Substitutions in a minibinder against an AsnC family transcriptional regulator

The starting design is a helical minibinder of 93 residues that lays its first two helices, and the loop between them, against a transcriptional regulator of the AsnC family.

Target sequence: MIDDTDRRLIELLMRDGRRPFTELAGELEVSEATVRGRVSRLQESGILKIVALCNPLTLGHQSIRLMIGVRDHSPRAVAKSLAEMAMVNHVALATGARDIWVEATCRDLDQLVTLLDDVRRLPGVTDIDEFVLLELYKDYSWVGLREKSGQAAGQSFGS

Starting binder sequence: SRRRRNRRKIRRAQRVFLRLFERAKEYGYPDEAINLLRQLVELMRKYAPKDDPVLKYAEEALKAMEEAKKNGDDALNALMEEFLERMKEFLKQ

Co-folded model of the target and the binder:
Amino acid sequence: MIDDTDRRLIELLMRDGRRPFTELAGELEVSEATVRGRVSRLQESGILKIVALCNPLTLGHQSIRLMIGVRDHSPRAVAKSLAEMAMVNHVALATGARDIWVEATCRDLDQLVTLLDDVRRLPGVTDIDEFVLLELYKDYSWVGLREKSGQAAGQSFGS
Amino acid sequence: SRRRRNRRKIRRAQRVFLRLFERAKEYGYPDEAINLLRQLVELMRKYAPKDDPVLKYAEEALKAMEEAKKNGDDALNALMEEFLERMKEFLKQ
């Protein structure tokens, strides 16, 4: 899957995605070429993605979460349709009270109503529970990988 | 027709707005509640007739809430409660 060097590299980049490869190489005690090759492979395989995050609430946008119930149709097919919508940032099949979890960002109420109408029109959608975020207390931060202590300490990425 | 589509969009927006406004007020986020009302007013100005009585009421409510907030007026919560109840009545009709 990924080796220990890959795990350490991912952990360092999760703290600062802009760290120069020369600094990463020095800390990991490998060549810069090795870092470059590993980062490239991790990105091409989809394991690693380096992006800028912007808090949509500070831009005056609405940050939305939807829990969607599906009946008489494939939840997987509905999820694929949801993933094609421009305002949708994240779609996952889930267990729980509903079938699909969606994250979206809307510029304003007009876009939100359009999104909800579009979701409601998808065949099989029976329920939409919408959450409009009021305040973010913590954003994307995966602590498990950053606190890796090796296999003896128990937890690792992906298990 | 366009007029029929606009009316349906306004009705949907009012129902979505009402749920979100009520929750923002209930959870103690008056700034977000006022912002939601401002967005509803902007949407209705775009799609509703200029003389729509609900639009006029929403505009007056927004002005009152913004003034109450600016002045630190304790009446803000009562204004929001009255507006919420009046909008619920409009939507029943």

All structures and outcomes here are computed rather than measured, with each effect drawn from a comparison of predicted interfaces.

On binder helix 1, K9 forms a salt bridge with target D110 and a hydrogen bond to target T114. Binder R12 pairs with target D117 while lying near the like charge of target R120, and binder R19 pairs with target E130. Binder V16, L20 and Y27 rest against target L116, V132 and L134, respectively, and Y29 in the binder's loop meets target L134 and E135. On binder helix 2, Q39 hydrogen bonds to target Q62 and the backbone of target L109. Binder L40 and L43 cover that same leucine, while binder K46 and Y47 make polar contacts with target D110.

Each variant is made from, and compared with, the best design so far, called the parent.

1. Assume N to L at position 35 and L to F at position 40 are introduced into the binder. Is binding expected to drop? Prediction: No, it is expected to rise. On helix 2, N35 has no stable partner, whereas L35 lies against G60 in a target loop. F40 keeps the contact that L40 makes with target L109, and binder Y47 gains packing against target D110. Added nonpolar contact plausibly explains the gain, although neither substitution can be credited alone. Both are carried forward in the new parent.

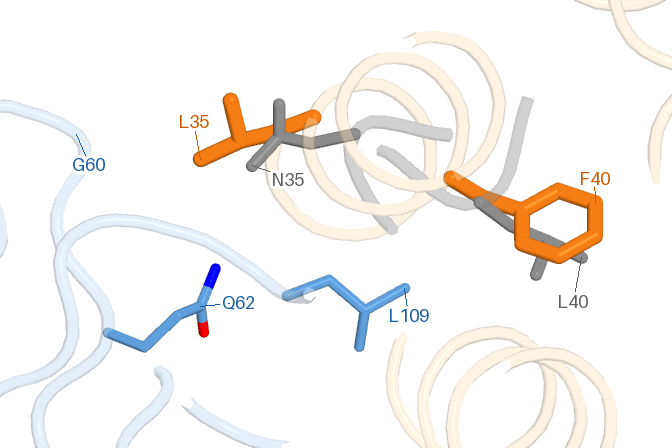
N to L at position 35 and L to F at position 40, with old side chains in gray, new ones in orange and target G60, Q62 and L109 in blue. In every panel, a dashed line is a polar contact in that particular model; some don't hold up in repeat predictions, and the text doesn't count them.

2. Is L to M at position 20, together with Q to G at position 39, deleterious to binding? Prediction: Yes, severely so in the model. Binder M20 still meets target V132 and also reaches target L112. In the parent, Q39 hydrogen bonds to target Q62 and the backbones of G60 and L109, and lies against D108. Glycine keeps only a glancing contact with L109. Losing that network, perhaps with some loosening of helix 2, is the likelier cause, but methionine may contribute. The parent stays.

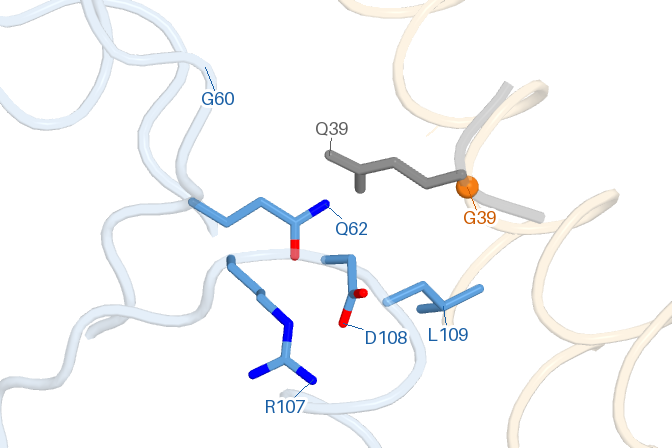
Q to G at position 39, with target G60, Q62, R107, D108 and L109.

3. For the variant with R to K at position 23 and A to G at position 75, in which direction does binding move, if any? Prediction: Computed binding stays about level. Binder R23, on helix 1, has no lasting target contact, and lysine there only grazes target L134. Position 75, on helix 4, has no steady partner as either residue. Binder R19 gains packing against target E130 without evident benefit. Both substituted positions appear peripheral, and neither change is kept.

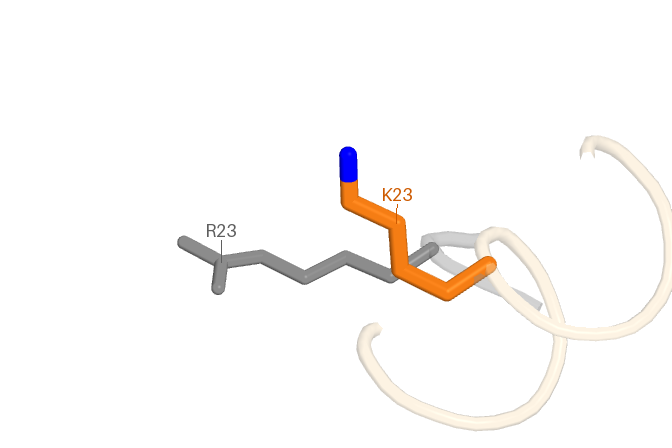
R to K at position 23, with no target residue near enough to be drawn.

4. Do A to L at position 13 and V to Y at position 16 together weaken or strengthen binding? Prediction: They greatly weaken modelled binding. In the parent, A13 lightly touches target V113 and V16 sits against target L116, so both face the same target helix. The variant cannot be placed reliably on the target, leaving its contacts unknown. Larger side chains may prevent the helices from approaching closely, though either substitution could be responsible. The parent is unchanged.

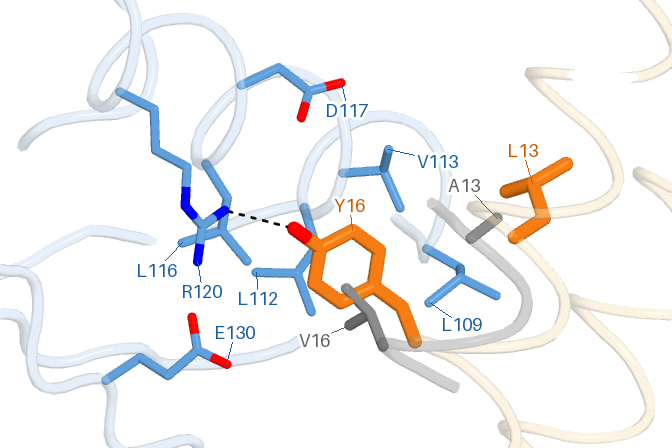
A to L at position 13 and V to Y at position 16, with target residues including L112, V113, L116 and D117.

5. Would leaving Q to Y at position 39 off the panel mean missing a better binder? Prediction: No, predicted binding declines. Tyrosine retains the hydrogen bond to the backbone of target G60 and the packing against D108, but loses the bonds to Q62 and the L109 backbone. Binder E42 also comes near the like charge of target D108. Glutamine's flexible amide can donate and accept hydrogen bonds through separate atoms, which probably suits this site better than a ring bearing one hydroxyl. Q39 stays.

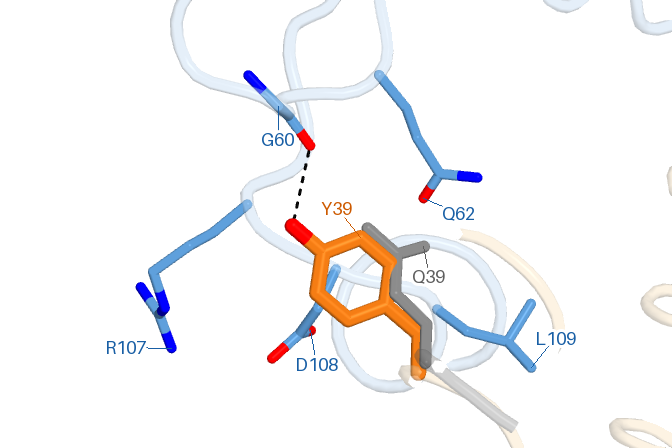
Q to Y at position 39, beside target G60, Q62, R107, D108 and L109.

6. Is the variant with A to G at position 13 and Y to F at position 29 worse at binding than the parent? Prediction: No, it is computed to be roughly equivalent. Binder G13 brushes target L109 and V113. F29 still lies against target L134 and E135 but lacks the hydroxyl that bonds to E135. Elsewhere, binder E32 gains a hydrogen bond to target Q62, and binder E42 approaches the like charge of target D108. Unless these effects cancel, the ring at position 29 seems sufficient without its hydroxyl. The parent is retained.

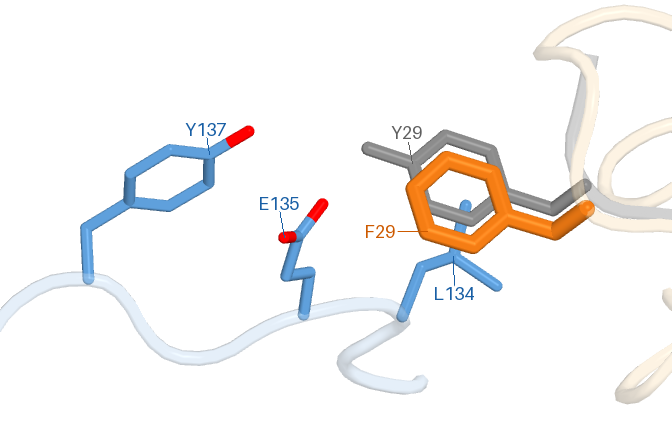
Y to F at position 29, with target L134, E135 and Y137.

7. Assume R to K at position 12 and A to W at position 13 are introduced. Is binding expected to drop? Prediction: Yes, it is expected to drop sharply. The parent's R12 lies along target D117 and forms a salt bridge with it, while A13 sits by target V113. No dependable arrangement emerges for the variant. Lysine preserves the positive charge, so crowding by tryptophan is the more natural suspect, but the pair does not separate the two effects. Neither is kept.

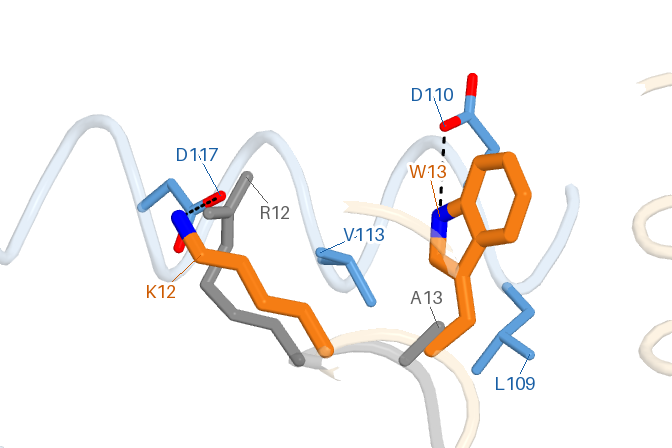
R to K at position 12 and A to W at position 13, with target L109, D110, V113 and D117.

8. Is A to E at position 13 deleterious to binding? Prediction: Yes, it is highly deleterious to modelled binding. This substitution alone leaves the binder without a trustworthy placement. Where alanine offers a methyl group to target V113, glutamate would bring a longer, charged side chain to a nonpolar patch flanked by the acidic target residues D110 and D117. Size, charge repulsion and the cost of shedding water could all contribute. The parent keeps A13.

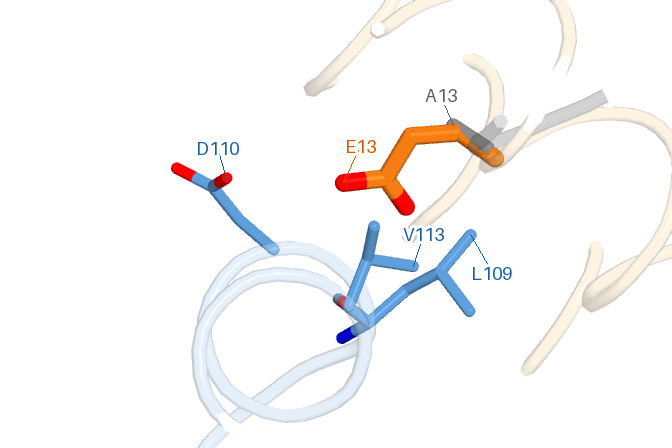
A to E at position 13, with target L109, D110 and V113.

9. For the variant with K to M at position 9 and R to L at position 19, what is the direction of any change in binding? Prediction: Steeply downward, as computed. The parent's K9 forms a salt bridge with target D110, rests on V113 and hydrogen bonds to T114, while its R19 pairs with target E130. Nonpolar replacements cannot supply those polar interactions, and the variant's position on the target is uncertain. Helix 1 may need polar partners for these acids, though the share of each substitution is unknown. The parent stands.

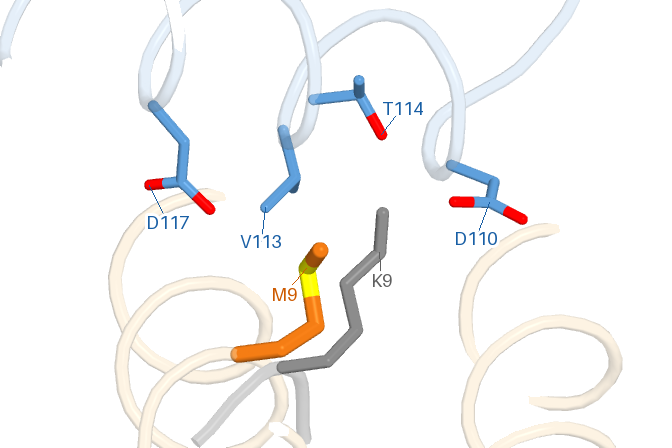
K to M at position 9, with target D110, V113, T114 and D117.

10. Do K to T at position 9 and Y to E at position 29 together weaken or strengthen binding? Prediction: They weaken predicted binding by a large margin. Again, no reliable complex is obtained. Threonine may be too short to reach target D110 as lysine does. At position 29, glutamate removes the ring that covers target L134 and E135 and would place a negative charge beside the latter. Either change could account for the loss, and both are discarded.

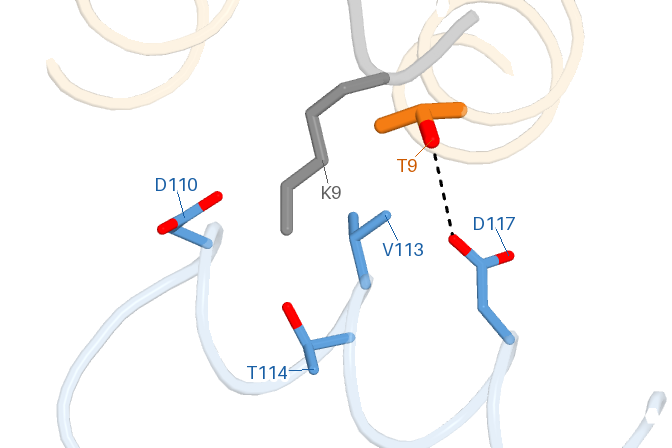
K to T at position 9, beside target D110, V113, T114 and D117.

11. Would omitting the variant with L to M at position 43 and K to S at position 46 mean overlooking a better binder? Prediction: No, its computed binding is weaker. Binder M43 touches target L109 and D110 just as leucine does, while S46 loses lysine's salt bridge to D110. The missing bridge is the visible difference, but a flexible methionine may also fit less well than a branched leucine despite having the same neighbours. This variant cannot distinguish the two explanations. The parent stays.

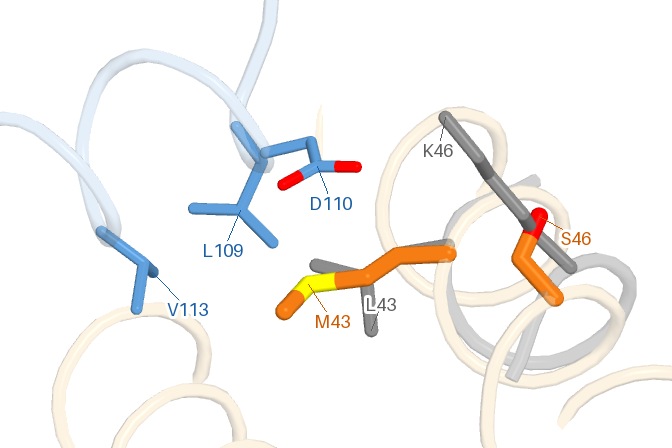
L to M at position 43 and K to S at position 46, with target L109, D110 and V113.

12. Is the variant with A to D at position 13 and L to Y at position 43 worse at binding than the parent? Prediction: Yes, it is modelled as worse. Binder D13 presses against target V113 and lies near the like charge of target D117. Y43 keeps contact with target D110 but loses L109. Binder K9 abandons target D110, V113 and T114 for a salt bridge with D117. Repulsion and poorer coverage of L109 are both plausible causes. Aspartate's shorter reach may explain why a defined complex survives here but not with glutamate in variant 8. Neither substitution is adopted.

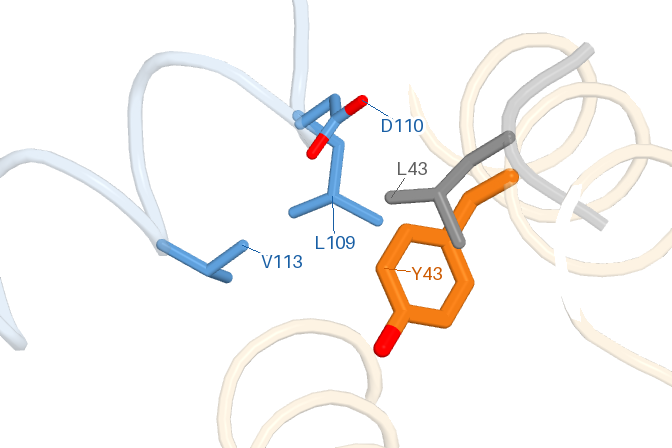
L to Y at position 43, with target L109, D110 and V113.

13. Assume K to H at position 9 is introduced. Is binding expected to drop? Prediction: No, it is expected to stay about level. Histidine replaces the salt bridge to target D110 with a hydrogen bond, keeps the packing against V113 and loses the bond to T114. A salt bridge therefore seems unnecessary here, provided the side chain still engages both D110 and V113. The parent keeps K9.

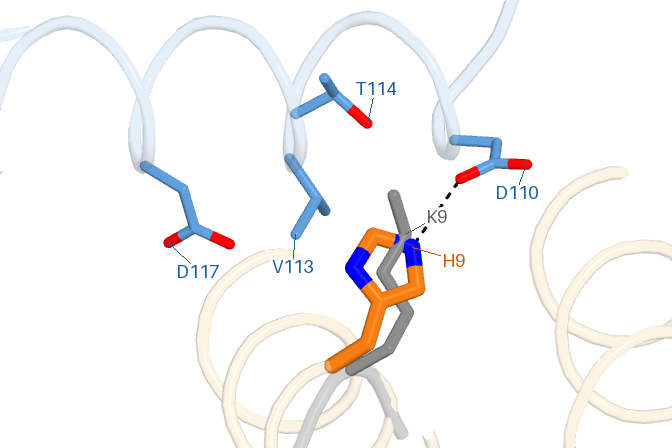
K to H at position 9, with target D110, V113, T114 and D117.

14. Is K to H at position 9, combined with Y to K at position 27, deleterious to binding? Prediction: No, the pair is advantageous in the model. Binder H9 behaves as in variant 13, and K27 lies against target L134 as tyrosine does. Because H9 alone is neutral, the gain points to K27, by itself or in combination. Lysine's hydrocarbon stem can preserve packing while its charge may suit the acidic target E135, although no such salt bridge appears. Binder E32 gains a hydrogen bond to target Q62, but it also does so in variant 6 without a net gain, so the contacts do not fully explain the result. Both substitutions enter the new parent.

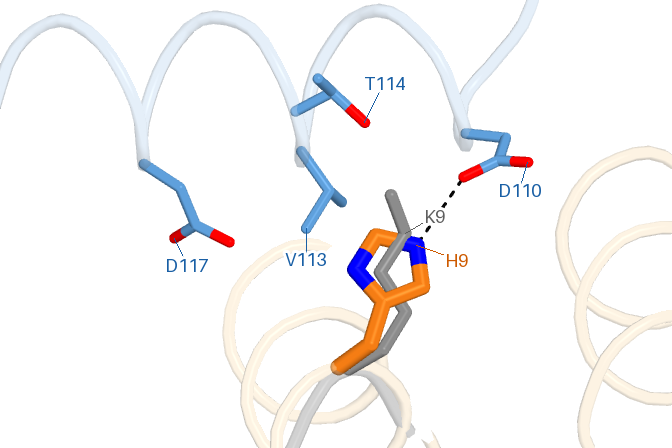
K to H at position 9 in this variant, beside target D110, V113, T114 and D117.

15. For the variant with E to R at position 32, which way does binding move, if at all? Prediction: Upward, with computed binding improving. On helix 2, E32 hydrogen bonds to target Q62 and rests against target L134. Arginine keeps both interactions and adds a hydrogen bond to the backbone of target H61. Its long side chain ends in hydrogen bond donors well suited to a backbone carbonyl, which may explain the benefit. R32 is carried forward in the new parent.

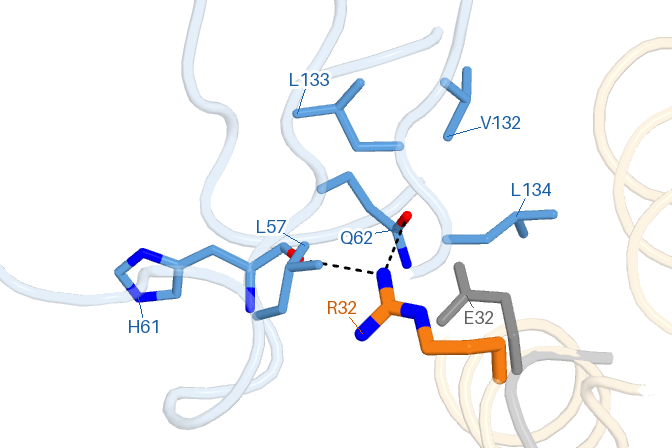
E to R at position 32, with target L57, H61, Q62, V132, L133 and L134.

16. Does K to G at position 46 weaken or strengthen binding? Prediction: Neither, as modelled binding holds roughly steady. Glycine loses the salt bridge to target D110 and makes no lasting contact in its place. The bridge appears dispensable, perhaps because binder H9 and Y47 also engage D110. This shifts suspicion in variant 11 toward M43, although the parent and the replacement at position 46 both differ. K46 is retained.

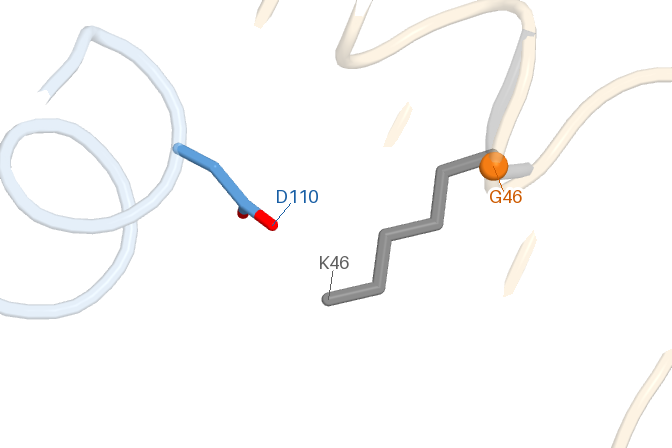
K to G at position 46, with target D110.

17. Would dropping the variant with F to P at position 17 and Y to S at position 47 mean missing a better binder? Prediction: No, predicted binding falls greatly. In the parent, F17 lies against target L109, and Y47 both touches and hydrogen bonds to target D110. The variant has no credible placement. Proline removes an aromatic contact and is likely to distort helix 1, while serine probably cannot match tyrosine's reach. Their separate costs are unknown, and the parent stays.

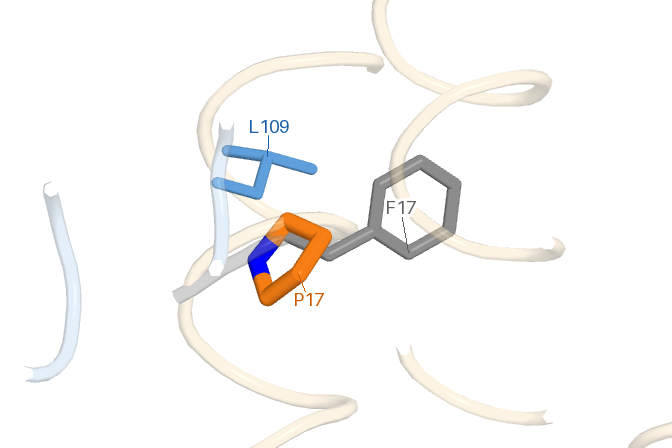
F to P at position 17, with target L109.

The best design is variant 15, whose predicted binding is far better than that of the starting design and whose interface is modelled with confidence. It carries K to H at position 9, Y to K at position 27, E to R at position 32, N to L at position 35 and L to F at position 40.

Final binder sequence: SRRRRNRRHIRRAQRVFLRLFERAKEKGYPDRAILLLRQFVELMRKYAPKDDPVLKYAEEALKAMEEAKKNGDDALNALMEEFLERMKEFLKQ

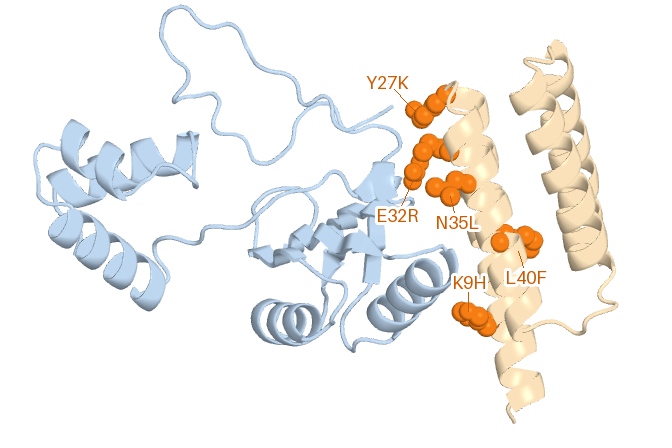
The whole final complex, with the target in pale blue, the binder in pale orange and side chains that differ from the start as orange spheres.

For this target, the predictions favor a closely fitted nonpolar centre. Binder F17, F40 and L43 gather around target L109, binder A13 and V16 meet target V113 and L116, and binder L20 covers target V132. Position 13 does best when small: alanine serves and glycine appears tolerated, whereas every variant with a bulky or acidic residue there fares worse.

Around that centre, the predictions favor glutamine at position 39 and arginine at position 32 for hydrogen bonds to the target stretch from G60 to Q62, with leucine at position 35 alongside. They also favor lysine at position 27 and an aromatic ring at position 29 against target L134. The target's acids are met by lysine or histidine at position 9 and tyrosine at position 47 for D110, and by arginines at positions 12 and 19 for D117 and E130, although the evidence for most of these comes from paired substitutions. The salt bridge from binder K46 and the hydroxyl of binder Y29 seem optional. The predictions argue against crowding positions 13 and 16, placing acids at positions 13 or 29, giving up the amide at position 39, stripping helix 1 of its polar contacts, or interrupting that helix with proline.